# Tracing substitutions in a minibinder against a Pseudanabaena peptidase-domain protein

The target was a peptidase S24/S26A/S26B/S26C domain-containing protein from Pseudanabaena.

Target sequence: MTRVYCCIPKPKPMLLRLFSTAVSAGFPSPADDYLEAHLDLNRYLINRPESTFFMRFEGEPMLECGLREGDLMIVDRFIAPEDKKIVVASIDGELVVRRLRIRGKRFQLVAENPDIKTISINKDSEFEIWGVITFTIRHHLFSSNLQCH

Starting binder sequence: MRNVTLEDIRREAEELRGKEGLKPSLRQLSEDFALLTYTFKASGNDVAASVLFRRDGNRWEILSIRLKPGDSKEEAKRSVEEQAERVIREALQ

Predicted complex (target, then binder):
């Protein structure tokens, strides 16, 4: 069963520092153009709390575009599901994560994994978009008390 | 928790009009159902998307989101409207 998490109502503002200069891999950036900015992650990540939900990503259907098992997806149900967006879709009662492709009058749900077949939508299938993925968040630290398989 | 009213939905739809290529419209279908539709072009073809809302107390929640192509914007829009009416009938059973 897919678990869906809702936004916390009326979260306390939390402005944290965001450095204006990007950190390059293995090579520090010059500091003389550094400007301090502030970021509230709730405001950055969530435009519409009432239509925004969180879900864990499962399996490997989007492996080649960088989604990994266990990633936290941020899903907005109000965003227009346009061509090339990554969506959570319901097909015949099952939720899947795919890239939406609109090709002429055909809709396709494309996996970013060559081992997983594209789902072609015909007029007789029960198909709906559940929401559009806007961000993914990946945890990189392990705790011995957490399940990390 | 913020309530989502029809006024809130209209405001969000107005913001979509500021985006190139989207033509939103909002219709209240009944006391308990409202439909937001928008049309756009994809690969030279007309597509309609719909967001069907159902009233729950003093707020409106998304019930379904559908996409349909058409030979025109009008045909695509009719297609999502017909689908929405079917979803409503099923929800009322």
């Amino acid at each position: 069963m897919t678990r869906v998490y809702c936004c916390i109502p009326k979260p306390k503002p939390m402005l944290l520092r965001l450095f204006s200069t990007a950190v390059s891999a293995g090579f520090p950036s010059p500091a003389d153009d550094y400007l301090e900015a502030h970021l509230d992650l709730n405001r950055y990540l969530i435009n519409r709390p009432e239509s925004t939900f969180f879900m864990r990503f499962e399996g490997e259907p989007m492996l080649e575009c960088g989604l990994r098992e266990g990633d936290l997806m941020i899903v907005d149900r109000f965003i227009a599901p346009e061509d090339k967006k990554i969506v959570v879709a319901s097909i015949d009662g099952e939720l899947v994560v795919r890239r939406l492709r609109i090709r002429g009058k055909r809709f396709q749900l494309v996996a970013e994994n060559p081992d997983i077949k594209t789902i072609s939508i015909n007029k007789d299938s029960e198909f709906e978009i559940w929401g559009v993925i806007t961000f993914t968040i990946r945890h990189h630290l392990f705790s011995s008390n957490l399940q990390c398989h | 928790m913020r309530n989502v009213t029809l006024e809130d939905i209209r405001r969000e739809a107005e913001e979509l009009r500021g985006k190139e290529g989207l033509k939103p419209s909002l219709r209240q279908l009944s006391e308990d159902f409202a439909l937001l539709t928008y049309t756009f072009k994809a690969s030279g073809n007309d597509v309609a998307a719909s967001v069907l809302f159902r009233r729950d107390g003093n707020r409106w929640e998304i019930l379904s989101i559908r996409l349909k192509p058409g030979d025109s914007k009008e045909e695509a829009k009719r297609s999502v409207e017909e689908q929405a009416e079917r979803v409503i009938r099923e929800a009322l059973q």

All structures, and all gains, losses and neutral effects described here, were computed rather than measured.

## 1. R2K and L67S

The predicted annotation for R2K with L67S was strongly affinity-reducing. In the parent sequence, the binder's loop residue R2 lay against target E50, while L67 on strand 4 nestled among target P81, L100, F107 and I129. The mutant could not be placed reliably on the target. Putting a small, polar serine into that hydrophobic patch was the likelier cause, although neither substitution was tested alone.

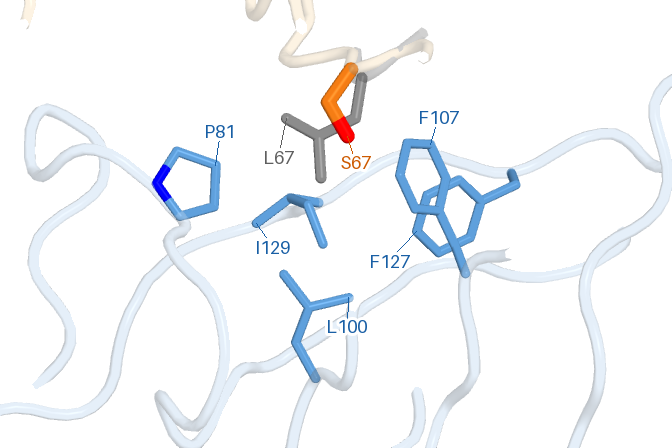
L67S, overlaid on the earlier design's pose, with the old side chain in gray, the new one in orange and target P81, L100, F107, F127 and I129 in blue. Dashes in these pictures mark polar contacts in a single prediction; some don't hold up in repeat predictions, and the text doesn't count them.

## 2. V87K

V87K, applied to the starting binder, yielded a mutant predicted to bind about as well as the parent sequence. Valine on helix 2 had no consistent contact with the target, whereas lysine formed a salt bridge with target E128. Ion pairs often barely repay the cost of shedding water and ordering a flexible side chain, which may have applied here. The substitution was not kept.

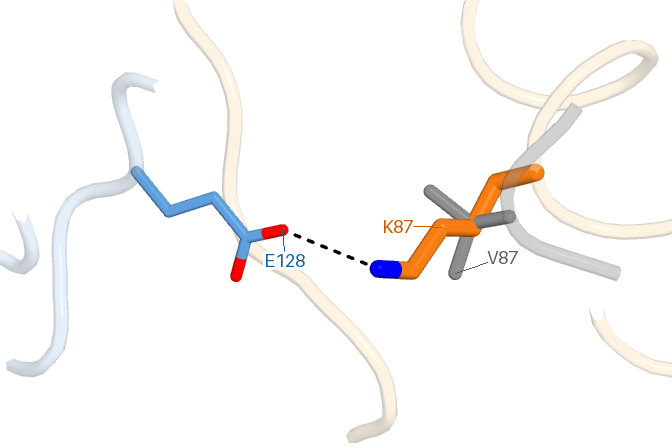
V87K on the binder, with target E128.

## 3. S43N, R66N and P69G

S43N, R66N and P69G left the design a weaker binder in the prediction. The binder's loop residue N43 retained serine's hydrogen bond to the target I102 backbone and added one to target D83, and binder I9 met target F78.

Strand 4, however, lost contacts. Its R66 had formed a salt bridge with target E128 and a hydrogen bond to the target F127 backbone, but asparagine only grazed them. Its P69 had rested on target K105 and F107, while glycine scarcely reached F107. These losses probably outweighed the gains.

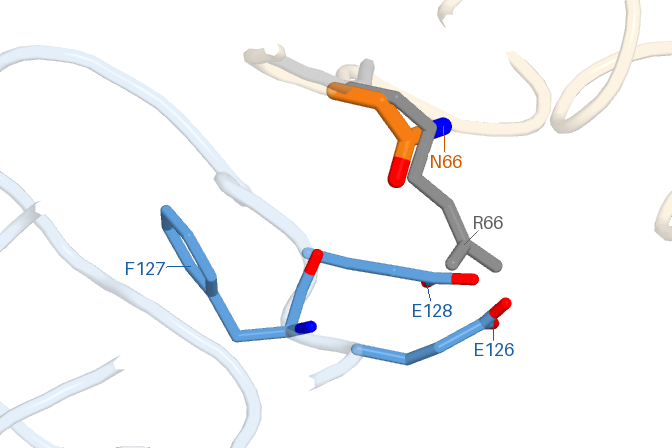
R66N, with target E126, F127 and E128.

## 4. I62V and R66K

The mutant carrying I62V and R66K lost predicted affinity. On the binder's strand 4, I62 had leaned on target R77, and R66 had engaged target E128 and the F127 backbone. No dependable pose emerged for the mutant. Both substitutions were conservative, but valine offers less packing surface than isoleucine, and lysine lacks arginine's broad hydrogen-bonding group. Either difference could have mattered.

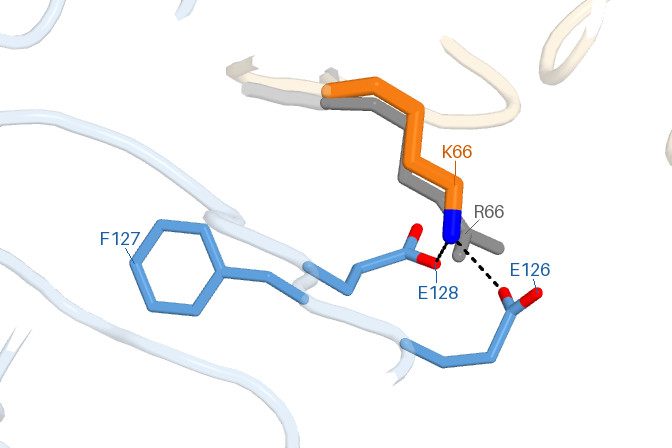
R66K, with target E126, F127 and E128.

## 5. D8H, E12F and K19R

What D8H, E12F and K19R did to modelled binding was strengthen it. On the binder's helix 1, H8 reached target E50, where aspartate had made no lasting contact. F12 kept glutamate's contact with target F78 and gave up its salt bridge to target R48, which binder E15 took over. The loop residue R19, unlike lysine, paired with target E82, despite lying near the positive target K85. Target F78 also exchanged binder L36 for I62 as a neighbor.

A hydrophobic partner for F78, less negative charge near E50 and the new ion pair were all plausible contributors. This mutant became the parent sequence.

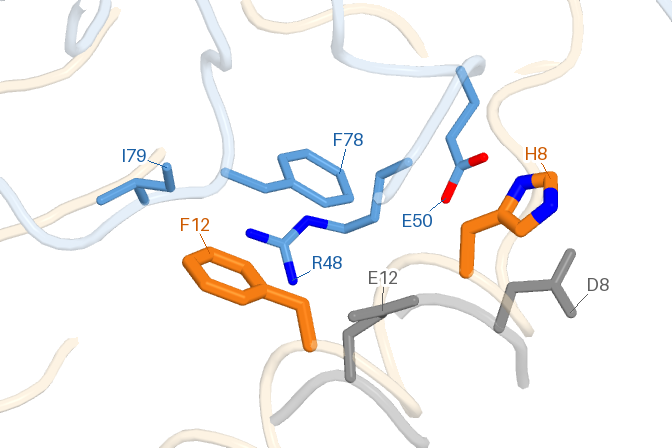
E12F and D8H, with target R48, E50, F78 and I79.

## 6. Y38R

Bearing the Y38R substitution, the binder was predicted to bind the target far less strongly. Y38 on strand 2 had rested against target A80, and with arginine the complex had no well-defined arrangement. This single substitution suggested that the small nonpolar surface suited an aromatic ring much better than a flexible, charged side chain.

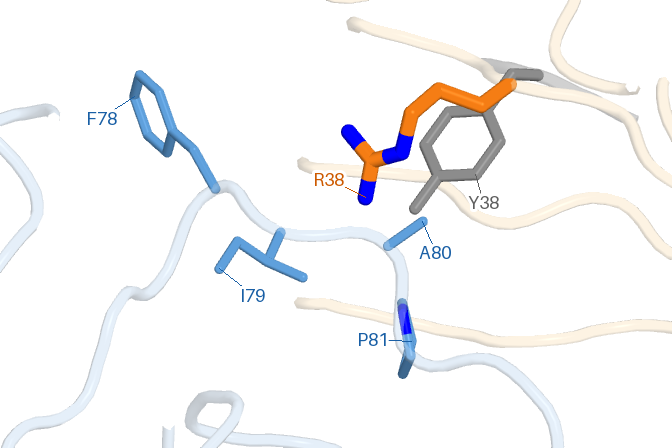
Y38R, with target F78, I79, A80 and P81.

## 7. M1Y, V4A and L63Y

M1Y, V4A and L63Y together were annotated as strongly affinity-reducing in the prediction. In the binder's N-terminal loop, M1 had touched target F53, and V4 had brushed target E50 and F78. L63 on strand 4 had only just reached target E128. None of the replacements held a steady contact. Such modest losses did not readily explain so large a decline.

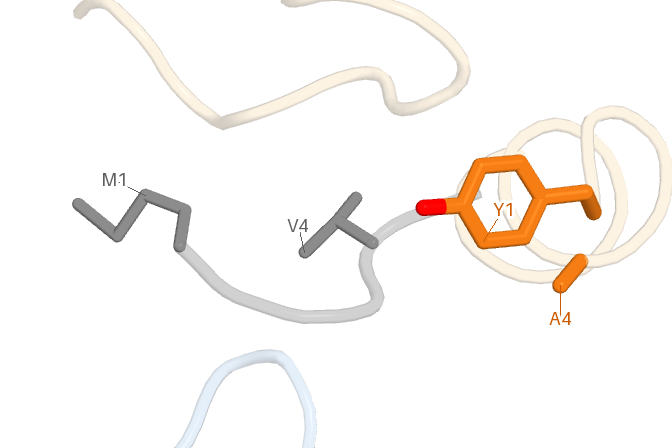
M1Y and V4A, with the old binder overlaid on the new pose and no target residue near enough to draw.

## 8. F12L

F12L, applied to the parent sequence, yielded a binder of roughly equal predicted affinity. Leucine on helix 1 sat against target F78 as phenylalanine had. Binder V4 also settled against F78, and binder L67 against target F127. Position 12 therefore appeared not to need an aromatic ring, since a large aliphatic side chain served as well. The parent sequence retained F12.

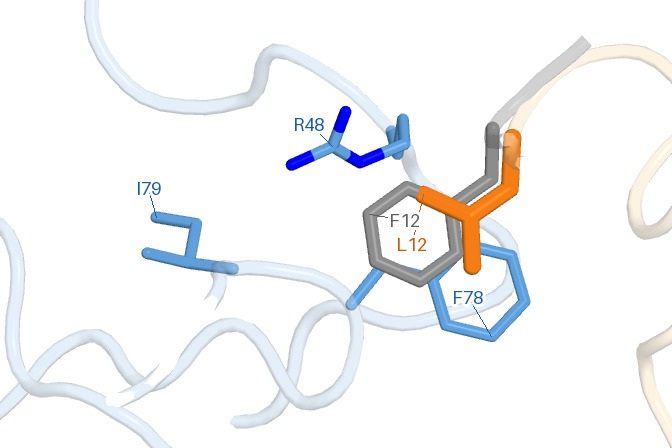
F12L, with target R48, F78 and I79.

## 9. H8Y

H8Y left the design a much weaker predicted binder. Histidine on helix 1 had contacted target E50. Tyrosine spread across target R48, E50 and F78 and hydrogen-bonded to E50, while binder R86 gained a salt bridge with target E126. The contacts did not explain the result, a reminder that a busier interface need not be a better one.

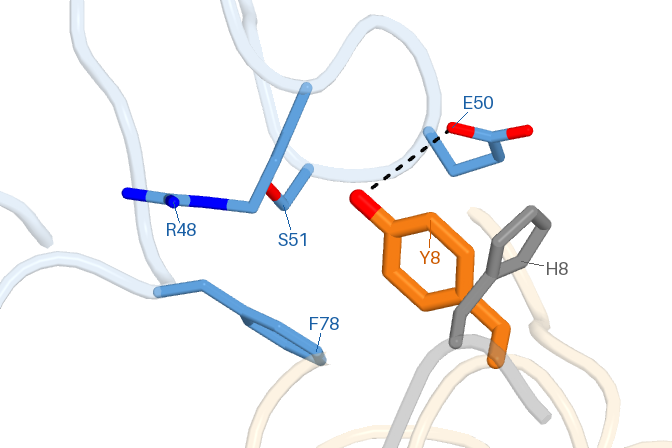
H8Y, with target R48, E50, S51 and F78.

## 10. R19T, F53A and I65E

The mutant combining R19T, F53A and I65E lost much of its computed affinity. The binder's loop residue R19 had paired with target E82, and its F53 on strand 3 had met target F78. Its I65 on strand 4 had pressed against target I129, with a hydrogen bond joining their backbones. The mutant had no trustworthy pose. Removing an ion pair, removing a ring and placing a charge beside a hydrophobic residue could each have contributed.

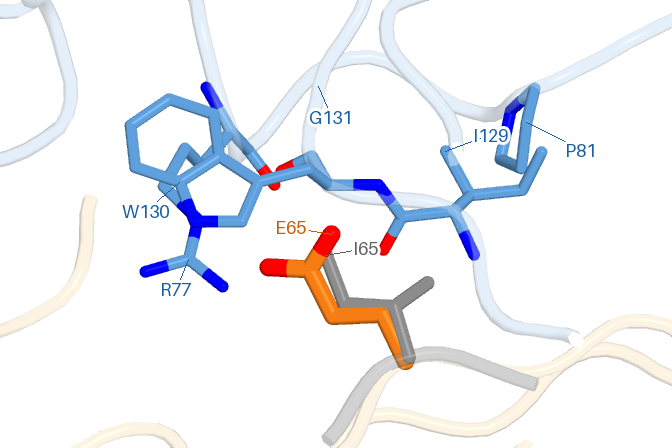
I65E, overlaid on the earlier design's pose, with target R77, P81, I129, W130 and G131.

## 11. H8D and F12R

What H8D and F12R did to predicted binding was weaken it. On helix 1, histidine had lain against target E50 and phenylalanine against target F78. Aspartate now put a negative charge near E50. Arginine still touched F78 and hydrogen-bonded to its backbone, but brought a positive charge near target R48. Repulsion at either or both sites was a reasonable explanation.

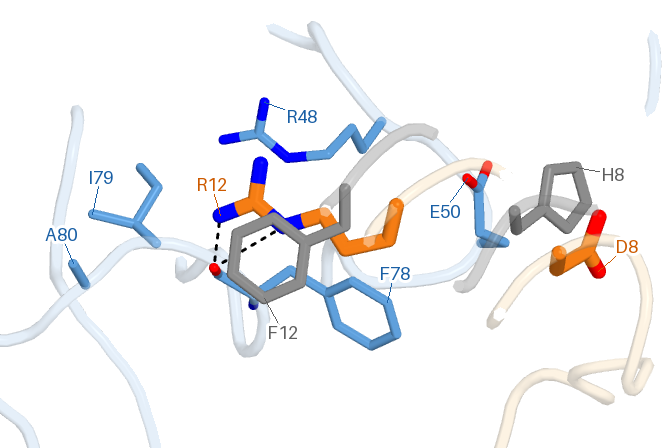
F12R and H8D, with target R48, E50, F78, I79 and A80.

## 12. H8E and S43G

Bearing H8E and S43G, the binder was expected to bind the target less strongly. Glutamate on helix 1 touched target E50 as histidine had, but set one acid against another. Glycine in the loop lost serine's hydrogen bond to the target I102 backbone. Binder R66 also lost its bond to the target F127 backbone, although binder V4 gained contact with target F78. Repulsion and missing hydrogen bonds may both have played a part.

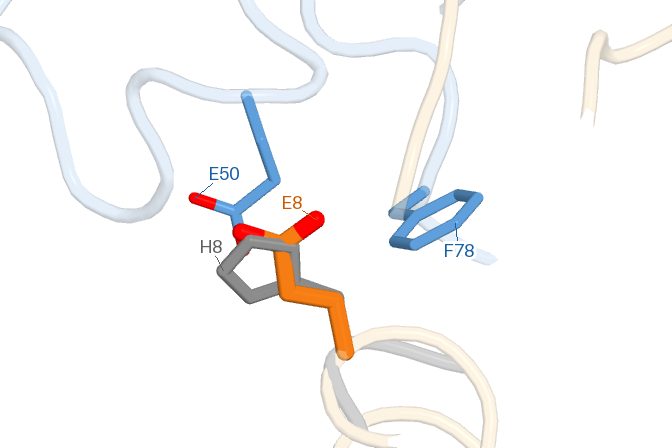
H8E, with target E50 and F78.

## 13. P69I

The predicted annotation for P69I was affinity-enhancing. Proline on strand 4 had contacted target K105 and F107, and isoleucine extended that reach to R106 and K123. Binder L67 gained a backbone-to-backbone hydrogen bond with target F127, while binder R66 lost its bond to that residue. Binder N45 traded contact with target G104 for a bond to the K105 backbone, binder N3 met target E50, and binder D71 lost its salt bridge to target K105.

Isoleucine probably helped by covering more surface and, lacking proline's ring constraint, letting the strand pair more fully with the target. This mutant became the parent sequence.

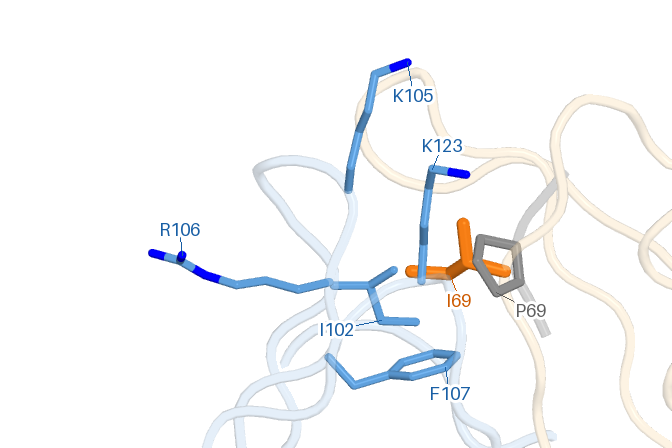
P69I, with target I102, K105, R106, F107 and K123.

## 14. F12L, I65Y and L67T

F12L, I65Y and L67T, applied together, yielded a far looser binder in the prediction. Binder F12 had rested on target F78. On strand 4, I65 had contacted target R77 and I129, and L67 had fitted among target P81, F107, F127 and I129. No convincing pose was found for the mutant. Because F12L alone had been neutral earlier, the likelier causes were tyrosine's bulk at 65 or threonine's smaller, more polar side chain at 67.

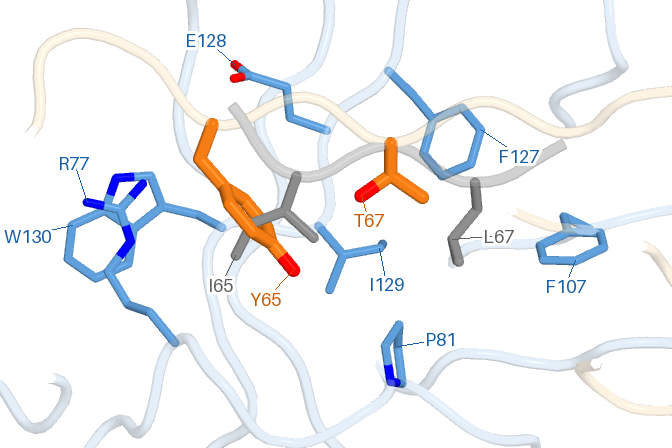
I65Y and L67T, with target R77, P81, F107, F127, E128, I129 and W130.

## 15. Y38F, N45D and I65A

Y38F, N45D and I65A left the design a far weaker binder as modelled. Binder Y38 had touched target A80, N45 on strand 3 had bonded to the target K105 backbone, and I65 had lain against target R77 and I129. The mutant's placement was too uncertain to interpret. A lost hydroxyl or an added charge could have mattered, but the result also fitted a need for isoleucine's shape at 65, whose replacement again accompanied a large loss.

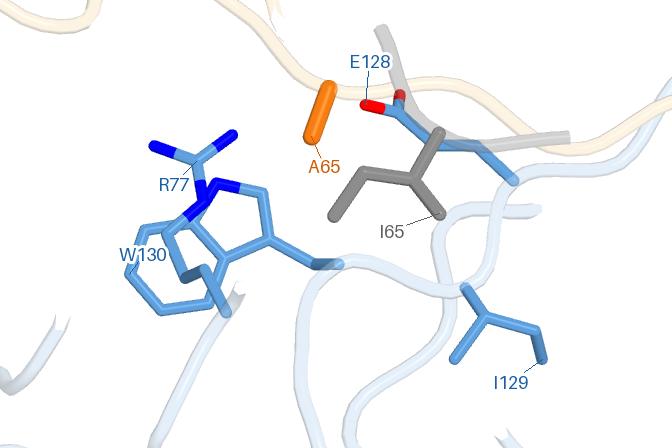
I65A, with target R77, E128, I129 and W130.

## 16. V87K

The V87K mutant of the current parent sequence roughly kept its predicted affinity. This time neither valine nor lysine on helix 2 made a persistent target contact. The substitution had thus been neutral with and without a salt bridge to target E128, suggesting that the pairing contributed little. It was again left out.

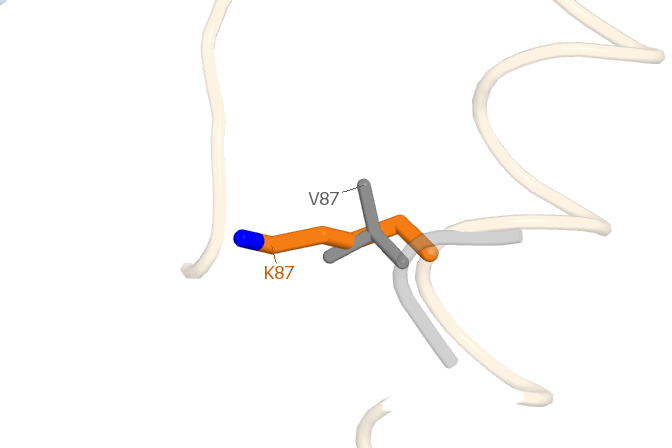
V87K, with no target residue near enough to draw.

## 17. H8N, F12V and I62Y

What H8N, F12V and I62Y did to computed binding was weaken it greatly. Each replacement kept the old neighbors: N8 touched target E50, V12 touched target F78, and Y62 on strand 4 touched target R77 and F78. Binder S64 gained contact with target E128, but binder N3 left E50 and binder L67 lost its backbone bond to target F127. Thinner packing at 12 or disturbed strand pairing was possible, though the contacts did not clearly account for the size of the loss.

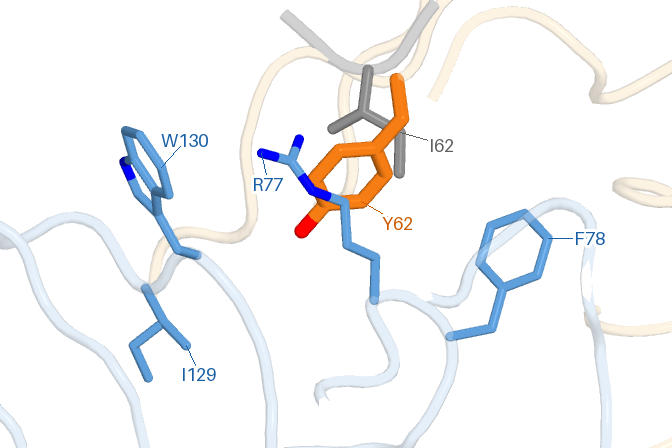
I62Y, with target R77, F78, I129 and W130.

## 18. F40W and S43N

Bearing F40W and S43N, the binder was predicted to bind the target more strongly. On strand 2, phenylalanine had contacted target I102, whereas tryptophan lay against target P81 and E82, and binder Y38 also gained contact with P81. The loop residue N43 preserved the hydrogen bond to the target I102 backbone and added one to target D83.

The larger ring and the extra bond may both have helped. S43N had made the same bonds in mutant 3, which fared worse, but neither mutant isolated its effect. Both substitutions were kept.

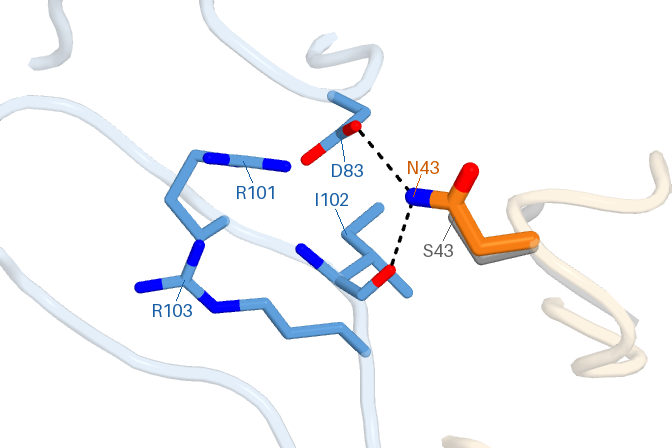
S43N, with target D83, R101, I102 and R103.

## The resulting design

Mutant 18 was the best design overall, carrying D8H, E12F, K19R, F40W, S43N and P69I. Its predicted binding was far better than that of the starting binder, and its interface was modelled with confidence.

Final binder sequence: MRNVTLEHIRRFAEELRGREGLKPSLRQLSEDFALLTYTWKANGNDVAASVLFRRDGNRWEILSIRLKIGDSKEEAKRSVEEQAERVIREALQ

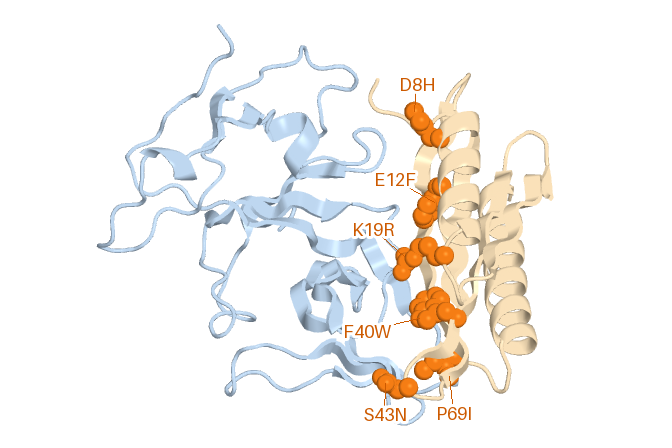
The whole final complex, with the target in pale blue, the binder in pale orange and the side chains that differ from the start as orange spheres.

## What this target wanted from a binder

The predictions favored a binder whose strand 4 paired with the backbone of target F127 and I129 and presented branched hydrophobic side chains. Binder I65 met target R77 and I129, L67 met target P81, F107 and F127, and I69 covered target K105 through F107. Binder I62 and R66 stayed beside target R77 and E128, respectively. Only P69I produced a predicted gain as a single substitution.

Around target F78 through E82, the favored binder residues were large and hydrophobic: phenylalanine or leucine at 12, together with Y38, W40 and F53. Polar partners completed the interface, with binder H8 at target E50, E15 at R48, R19 at E82, and N43 at D83 and the I102 backbone.

The predictions clearly disfavored arginine at binder position 38 and tyrosine at 8. Combined substitutions also argued against acids at 8, arginine at 12, small polar residues at 67, and replacing I62, I65 or R66. Overall, they favored preserving hydrophobic fit and backbone pairing over simply adding contacts.